Client: A loop histidine stands out in the site on my target, a ferric uptake regulator of the Fur family from Thermoproteaceae. How does my nanobody meet it?

The target: MSEDLANLLRSRGLKVTPQRIAILKLLSSGGHYTIEHVHDKLRDIEPGISISTVYNTLSTLTRLGVLRSFEANGKTWYEIAKHPHLNVICENTGQIIDIDVDLTWIMDELMRRGIKVKDLNIIVNGDCSKMEGK

The starting nanobody: QVQLVESGGGLVRPGGSLRLSCAASGSIISGSDVGWYRQAPGKQRELVARIDFVGKISYADSVKGRFTISRDNAKNAVYLQMNSLKPEDTAVYYCNALKFGGYIYNYWGQGTQVTVSS

Predicted structure:
């Protein structure tokens, strides 16, 4: 896990710092975080860290494709970038759930059409009241 | 442009083993999602195994406990160790890499045939 995170940062031309590793560790277990969530967690490691420093760090990681962001429920959420998947906004609970389906055919179709894909975000708004826990 | 080249396919009896290799022509295995897909005649291509770019591994239910995916960043390669092979595993196996960090690039290899037959 941690050596993979360091290699990820290096592959994007980024210095390995405790702050960046901490953000990646937090997000790599899954889930979706606002800047405030990340700021609160990073204060456990660096008590004086400013929210502007957290914002700049998240923005840098997002620009370089390590993280992805999306807008939901009036907030900006951050997650580890990964293969195309669905982010389901559960209107009944306020939860944001990742659903992994194989979407490589979408990438293949876009490439066939000559589209260089910079970002692919799939947001689903739905009612999750009949979901079983998985 | 990156090229992915599979090797290690062949004919094997049920219960046997094969090790597939995927060599990349560019330095892309580190920091990418990499995986193996397979396609049997008349079937849709399906995911077999994947390592995401942070190191999380996933397997199709049908191969769990029998197949092991790994990568070697220094050799720029991905491997699939296939044990306890069954006739149902017969397919063309494709290497896939999904690179992030700027534009998203989806690379496929040419495929290698695996045939499991008595």
């Amino acid at each position: 896990m941690s050596e993979d995170l360091a290699n990820l940062l290096r592959s994007r031309g980024l210095k390995v710092t405790p702050q960046r590793i901490a953000i990646l560790k937090l997000l790599s277990s899954g889930g979706h975080y606002t800047i405030e969530h990340v700021h609160d967690k990073l204060r456990d490691i660096e008590p004086g860290i400013s929210i502007s420093t957290v914002y700049n760090t998240l923005s840098t990681l997002t620009r370089l494709g390590v993280l992805r962001s999306f807008e939901a429920n009036g907030k900006t959420w951050y997650e580890i970038a990964k293969h195309p998947h669905l982010n389901v906004i559960c209107e009944n609970t306020g939860q944001i759930i990742d659903i992994d389906v194989d979407l490589t055919w979408i990438m293949d179709e876009l490439m066939r059409r000559g589209i260089k894909v910079k970002d692919l975000n799939i947001i689903v708004n739905g009612d999750c009241s009949k979901m079983e826990g998985k | 442009q990156v090229q992915l080249v599979e090797s290690g396919g062949g004919l094997v009896r049920p219960g046997g083993s094969l090790r597939l290799s995927c060599a990349a022509s560019g330095s892309i295995i580190s920091g990418s999602d990499v995986g193996w897909y397979r396609q049997a005649p008349g079937k849709q291509r399906e995911l077999v195994a994947r390592i995401d770019f942070v190191g999380k591994i996933s397997y199709a239910d049908s191969v769990k406990g029998r197949f092991t995916i790994s990568r070697d960043n220094a050799k720029n390669a991905v491997y699939l160790q296939m044990n306890s092979l069954k006739p149902e595993d017969t397919a063309v196996y494709y290497c896939n890499a999904l690179k992030f960090g700027g534009y998203i690039y989806n690379y496929w290899g040419q495929g290698t045939q695996v045939t499991v037959s008595s």

Consultant: All structures and outcomes here are computed predictions, not measurements. That histidine is target H83, touched by binder D33, R50, L98 and F100. Nearby, binder F53 and V54 in CDR2 cover target L5, L8 and I80, while binder Y103 and I104 in CDR3 lie along the target loop around V117. Numbering is sequential along each chain.

Client: What does I to Y at position 104 of the binder do?

Consultant: Predicted binding is essentially unchanged, so the starting design remains the parent, the one we build on. Both residues contact target M107, V117, K118 and D119 and share a main-chain hydrogen bond with V117. Tyrosine also reaches target P84, with no evident benefit.

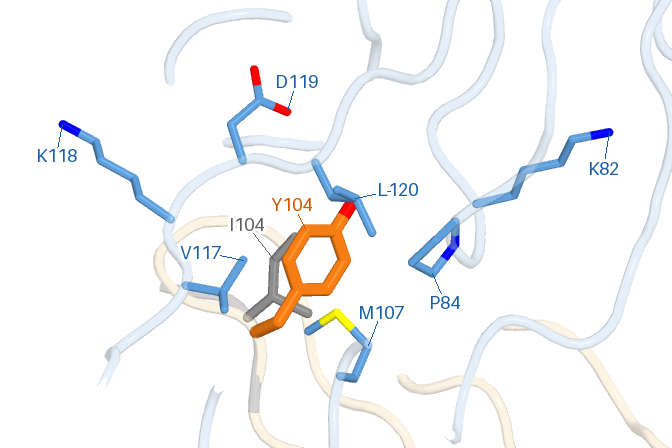
I to Y at position 104 near target P84, M107 and V117, with the old side chain gray, the new one orange and target residues blue. Only one of the repeated predictions is pictured each time, with dashes for its possible hydrogen bonds; the description keeps to bonds found in a majority of the models.

Client: And G to Y at position 101, with Y to V at position 103?

Consultant: Computed binding goes down, and the parent stays. Binder G101 grazes target R12, L64 and G65, while binder Y103 rests against target K116, V117 and K118. The variant cannot be placed reliably, so its contacts offer no explanation.

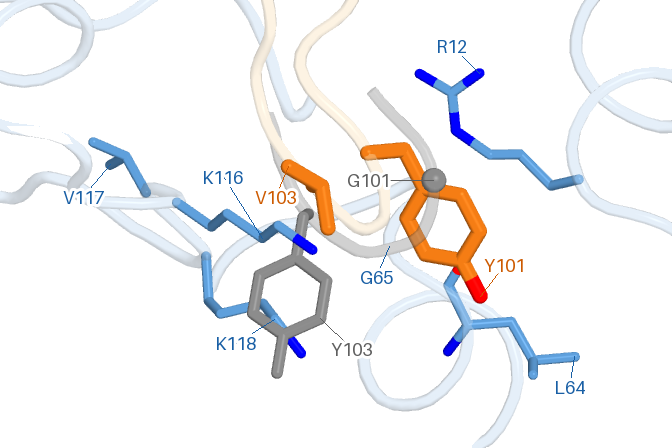
G to Y at position 101 and Y to V at position 103, near target R12, L64 and K118.

Client: What about R to N at position 50, with G to Y at position 101?

Consultant: That pair underperforms badly in silico and is dropped. Binder R50 lies against target H83 in the parent, and the variant has no dependable pose. Shortening the arginine or crowding the glycine's space could each be responsible.

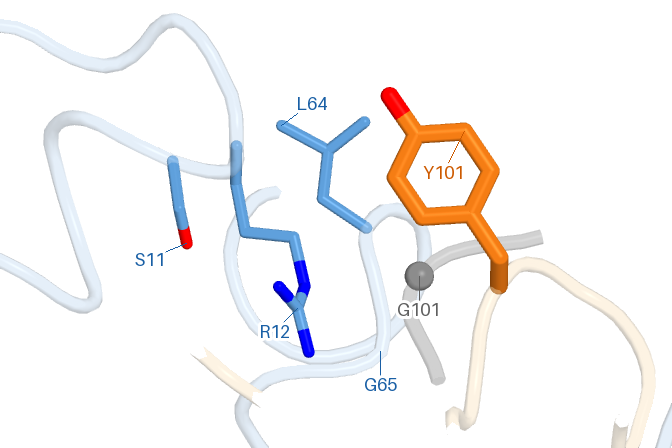
G to Y at position 101, overlaid on the parent's pose, near target S11, R12, L64 and G65.

Client: How about D to I at position 33 and L to P at position 98?

Consultant: Predicted binding is reduced, so neither is kept. Both original residues touch target H83. Isoleucine cannot make the aspartate's side-chain hydrogen bonds, and proline restricts the backbone, but without a trustworthy pose these are only possible causes.

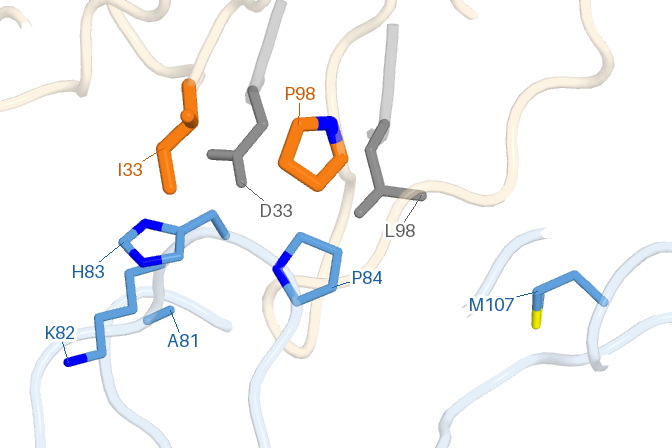
D to I at position 33 and L to P at position 98, near target H83 and P84.

Client: Suppose we take G to R at position 101 and Y to H at position 103?

Consultant: The combination is predicted to be deleterious, and the parent stands. Arginine might be repelled by target R12, and histidine offers less surface to target K116 through K118, though the variant's placement is uncertain.

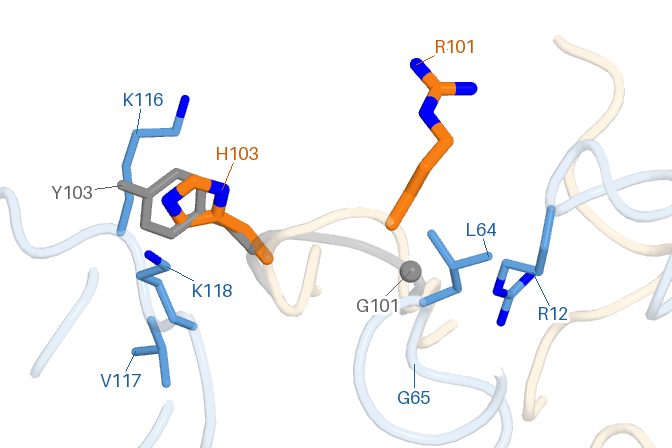
G to R at position 101 and Y to H at position 103, near target R12 and K118.

Client: What of R to N at position 50, F to H at position 53 and I to L at position 104?

Consultant: Computed binding goes down sharply, and all are discarded. The original residues touch target H83, the L8 and I80 patch, and the V117 loop, respectively. No reliable complex emerges, and the blame cannot be divided.

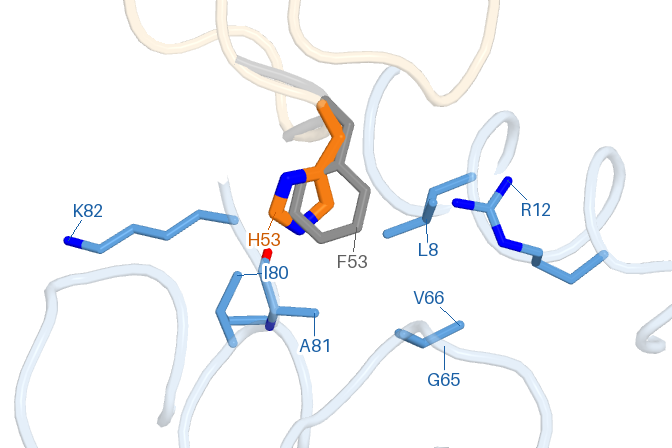
F to H at position 53, overlaid on the parent's pose, near target L8, V66 and I80.

Client: And V to A at position 54, F to R at position 100 and Y to R at position 103?

Consultant: Predicted binding is greatly reduced, leaving the parent in place. Alanine offers less to target L5 and I80, and arginines replace rings lying against target K82, K116 and K118. Charge repulsion is plausible, but there is no credible pose to confirm it.

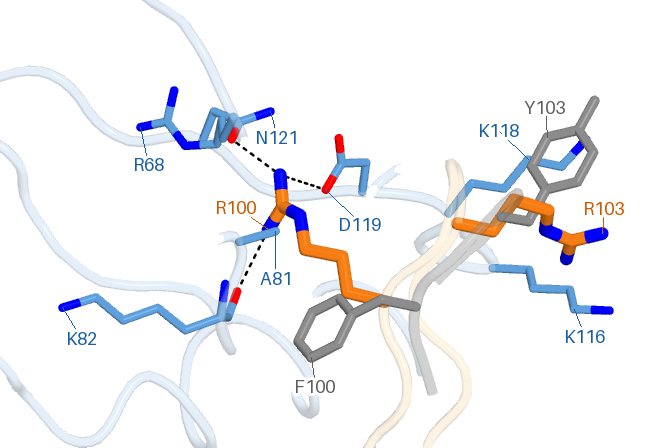
F to R at position 100 and Y to R at position 103, near target K82, K116 and K118.

Client: What does L to K at position 98 do alone?

Consultant: It underperforms in silico and is set aside. The leucine leans on target H83, while the lysine variant finds no well-defined placement. A charge is probably unwelcome there.

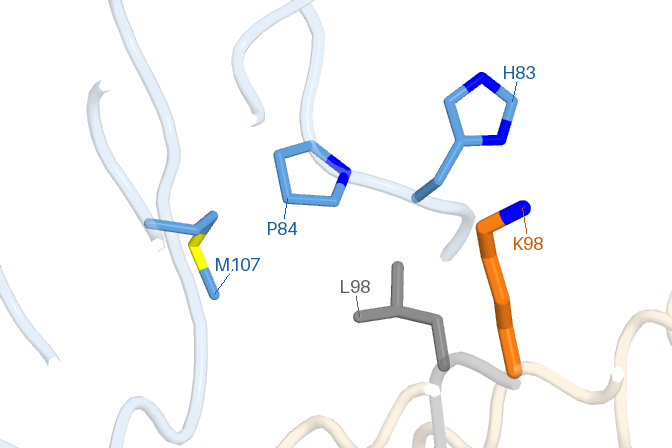
L to K at position 98, near target H83, P84 and M107.

Client: How does a round with K to S at position 56 and F to Y at position 100 go?

Consultant: Computed binding goes up, and this becomes the parent. Binder F100 touches target K82 and H83, and tyrosine adds hydrogen bonds to their backbone. Binder K56 has no steady partner, and serine only brushes target S28. The tyrosine hydroxyl is the likelier cause, though the changes are not separated.

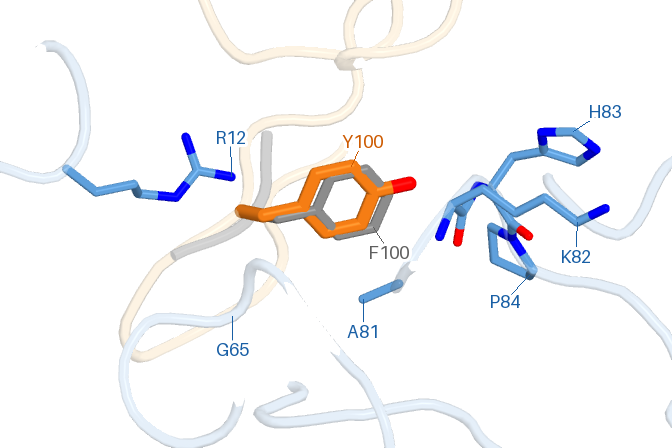
F to Y at position 100, near target R12, K82 and H83.

Client: What about G to I at position 31 and S to T at position 56?

Consultant: Together they are predicted to be deleterious and are not adopted. The backbone of binder G31 hydrogen-bonds to target R12, whereas isoleucine sits against target S11 instead. Threonine loses the faint touch on target S28. The missing hydrogen bond may matter more.

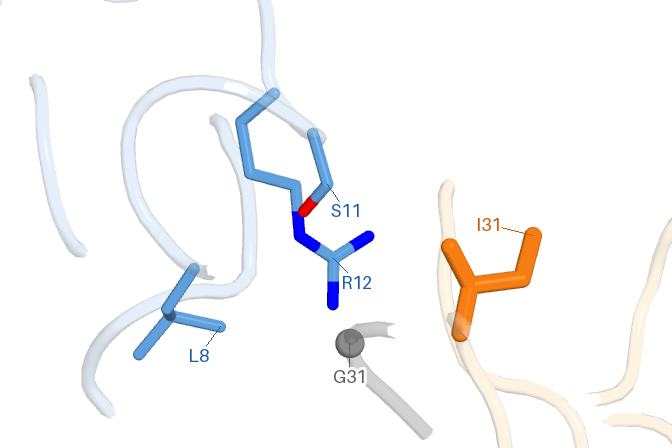
G to I at position 31, near target L8, S11 and R12.

Client: And D to N at position 33?

Consultant: Predicted binding is greatly improved, giving a new parent. The aspartate bonds to the backbone of target H83. Asparagine bonds instead to the backbone of target A81 and lies against K82 and H83. Unlike a carboxylate, its amide can donate a hydrogen bond to a backbone carbonyl, which may explain the gain.

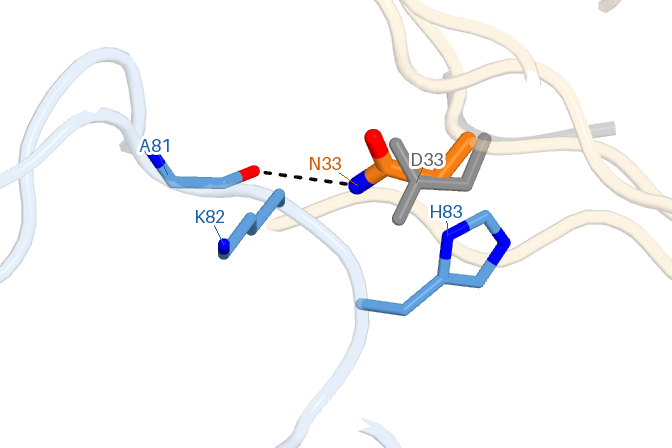
D to N at position 33, near target A81, K82 and H83.

Client: What comes of N to Y at position 33, D to S at position 52 and I to V at position 104?

Consultant: The trio underperforms by a wide margin in silico, so the parent holds. Tyrosine still touches target A81 but loses the hydrogen bond, and serine gives up the aspartate's contact with target K82. Valine keeps the main-chain bond to target V117 but no longer reaches D119. Any of these losses could contribute.

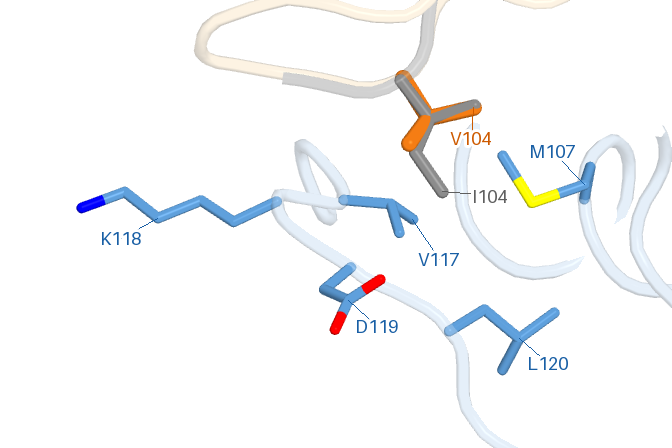
I to V at position 104, near target M107, V117 and D119.

Client: How about R to F at position 50?

Consultant: Computed binding goes down steeply, and arginine stays. Both side chains contact target H83, but only arginine forms the salt bridge to target D100 seen in this parent. That suggests the charge matters here.

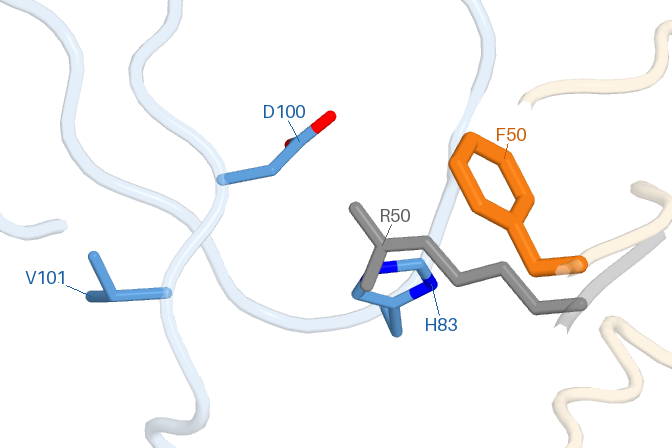
R to F at position 50, near target H83 and D100.

Client: And S to N at position 32, F to I at position 53 and N to L at position 106?

Consultant: This set outperforms the parent in silico and replaces it. Binder N32 hydrogen-bonds to target R12, where serine has no lasting contact. Isoleucine covers target L8, V66, I80 and A81, as phenylalanine does. Leucine settles against target T104, while the asparagine it replaces only skims that helix. No single change can claim the credit.

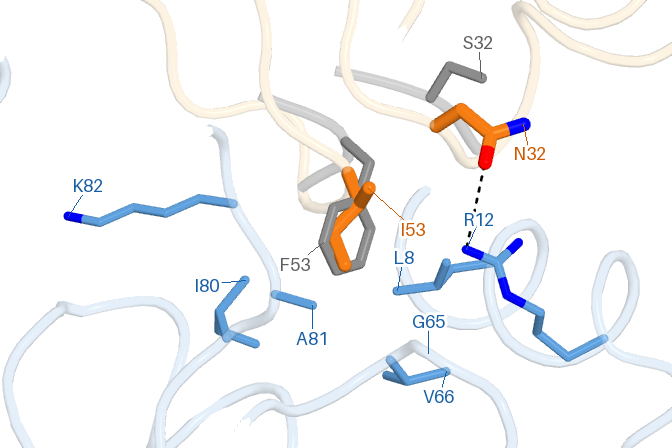
F to I at position 53 and S to N at position 32, near target L8, R12 and I80.

Client: What about Y to S at position 100 and G to T at position 102?

Consultant: Predicted binding is reduced, and neither carries forward. Serine hydrogen-bonds to target R12 and G65 but forfeits the tyrosine's packing against target R68 and A81 and its bond to the K82 backbone. Threonine, like glycine, hardly meets the target. The new bonds apparently do not make up for the ring, although threonine may share the blame.

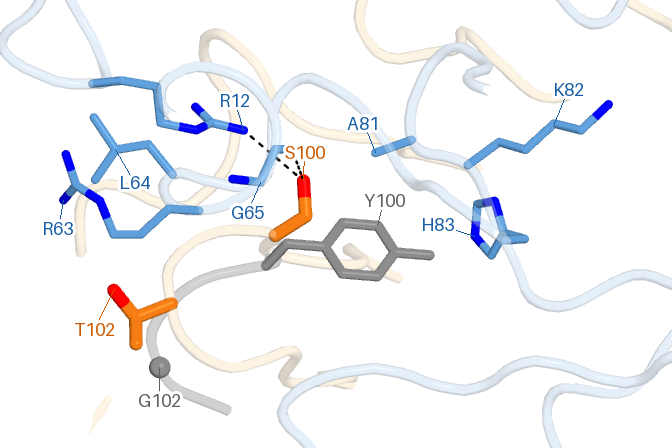
Y to S at position 100 and G to T at position 102, near target R12, G65 and K82.

Client: Suppose G to N at position 55 and I to T at position 57?

Consultant: They are predicted to be about neutral, so the parent remains. Binder N55 turns a glancing contact with target D4 into a hydrogen bond, perhaps offset by binder N32 losing its bond to target R12. Neither residue at position 57 engages the target steadily.

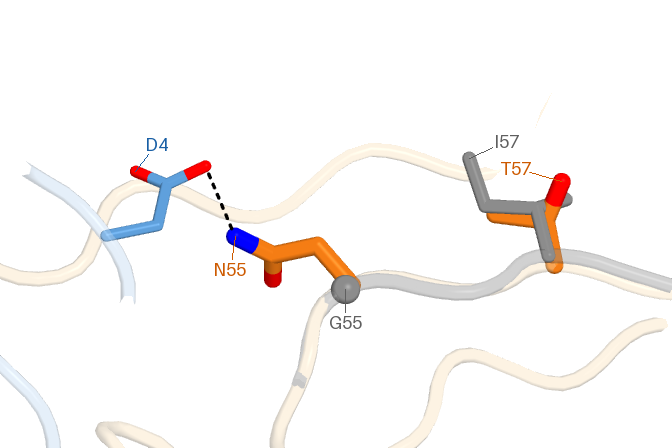
G to N at position 55 and I to T at position 57, with target D4.

Client: And N to L at position 33?

Consultant: Computed binding goes down, so asparagine is retained. Leucine is similar in size and still touches target K82 and H83, but cannot make the bond to the A81 backbone. The amide appears to matter beyond its shape.

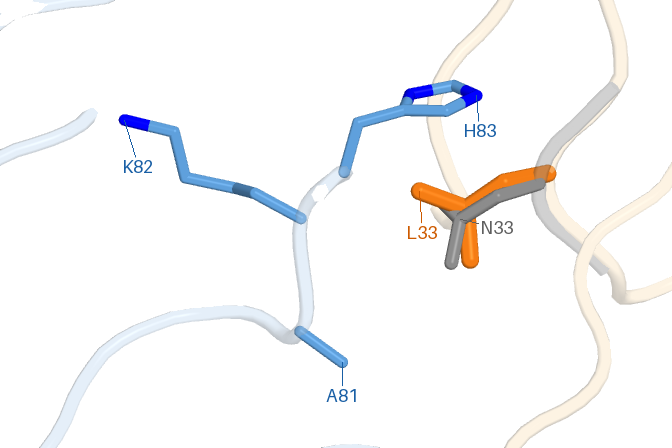
N to L at position 33, near target A81, K82 and H83.

Client: Which design comes out best?

Consultant: The current parent, with a confidently modelled interface and predicted binding far above the start. It carries the new residues N32, N33, I53, S56, Y100 and L106.

Its sequence: QVQLVESGGGLVRPGGSLRLSCAASGSIISGNNVGWYRQAPGKQRELVARIDIVGSISYADSVKGRFTISRDNAKNAVYLQMNSLKPEDTAVYYCNALKYGGYIYLYWGQGTQVTVSS

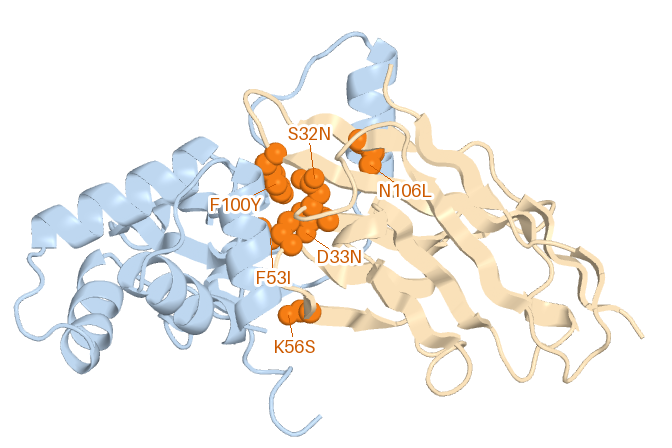
The whole final complex, with the target pale blue, the binder pale orange and side chains that differ from the start as orange spheres.

Client: So what does this target want from a binder?

Consultant: The predictions favor neutral hydrogen-bonding groups facing the target backbone from A81 to H83: most clearly asparagine at binder position 33, and probably tyrosine at 100. They also favor arginine at binder position 50, beside target H83 and D100.

Around that center, the favored design puts hydrophobic binder residues 53 and 54 on the target's L8 and I80 patch, while binder G31 and N32 bond to target R12. Binder Y103 follows the target's V117 loop, and binder position 104 pairs with its backbone, accepting isoleucine or tyrosine.

The predictions argue against aspartate or leucine at binder position 33, phenylalanine at 50 and lysine at 98. Enlarging binder G31 or G101, or replacing Y103, also looks unfavorable, though that evidence comes only from combined changes.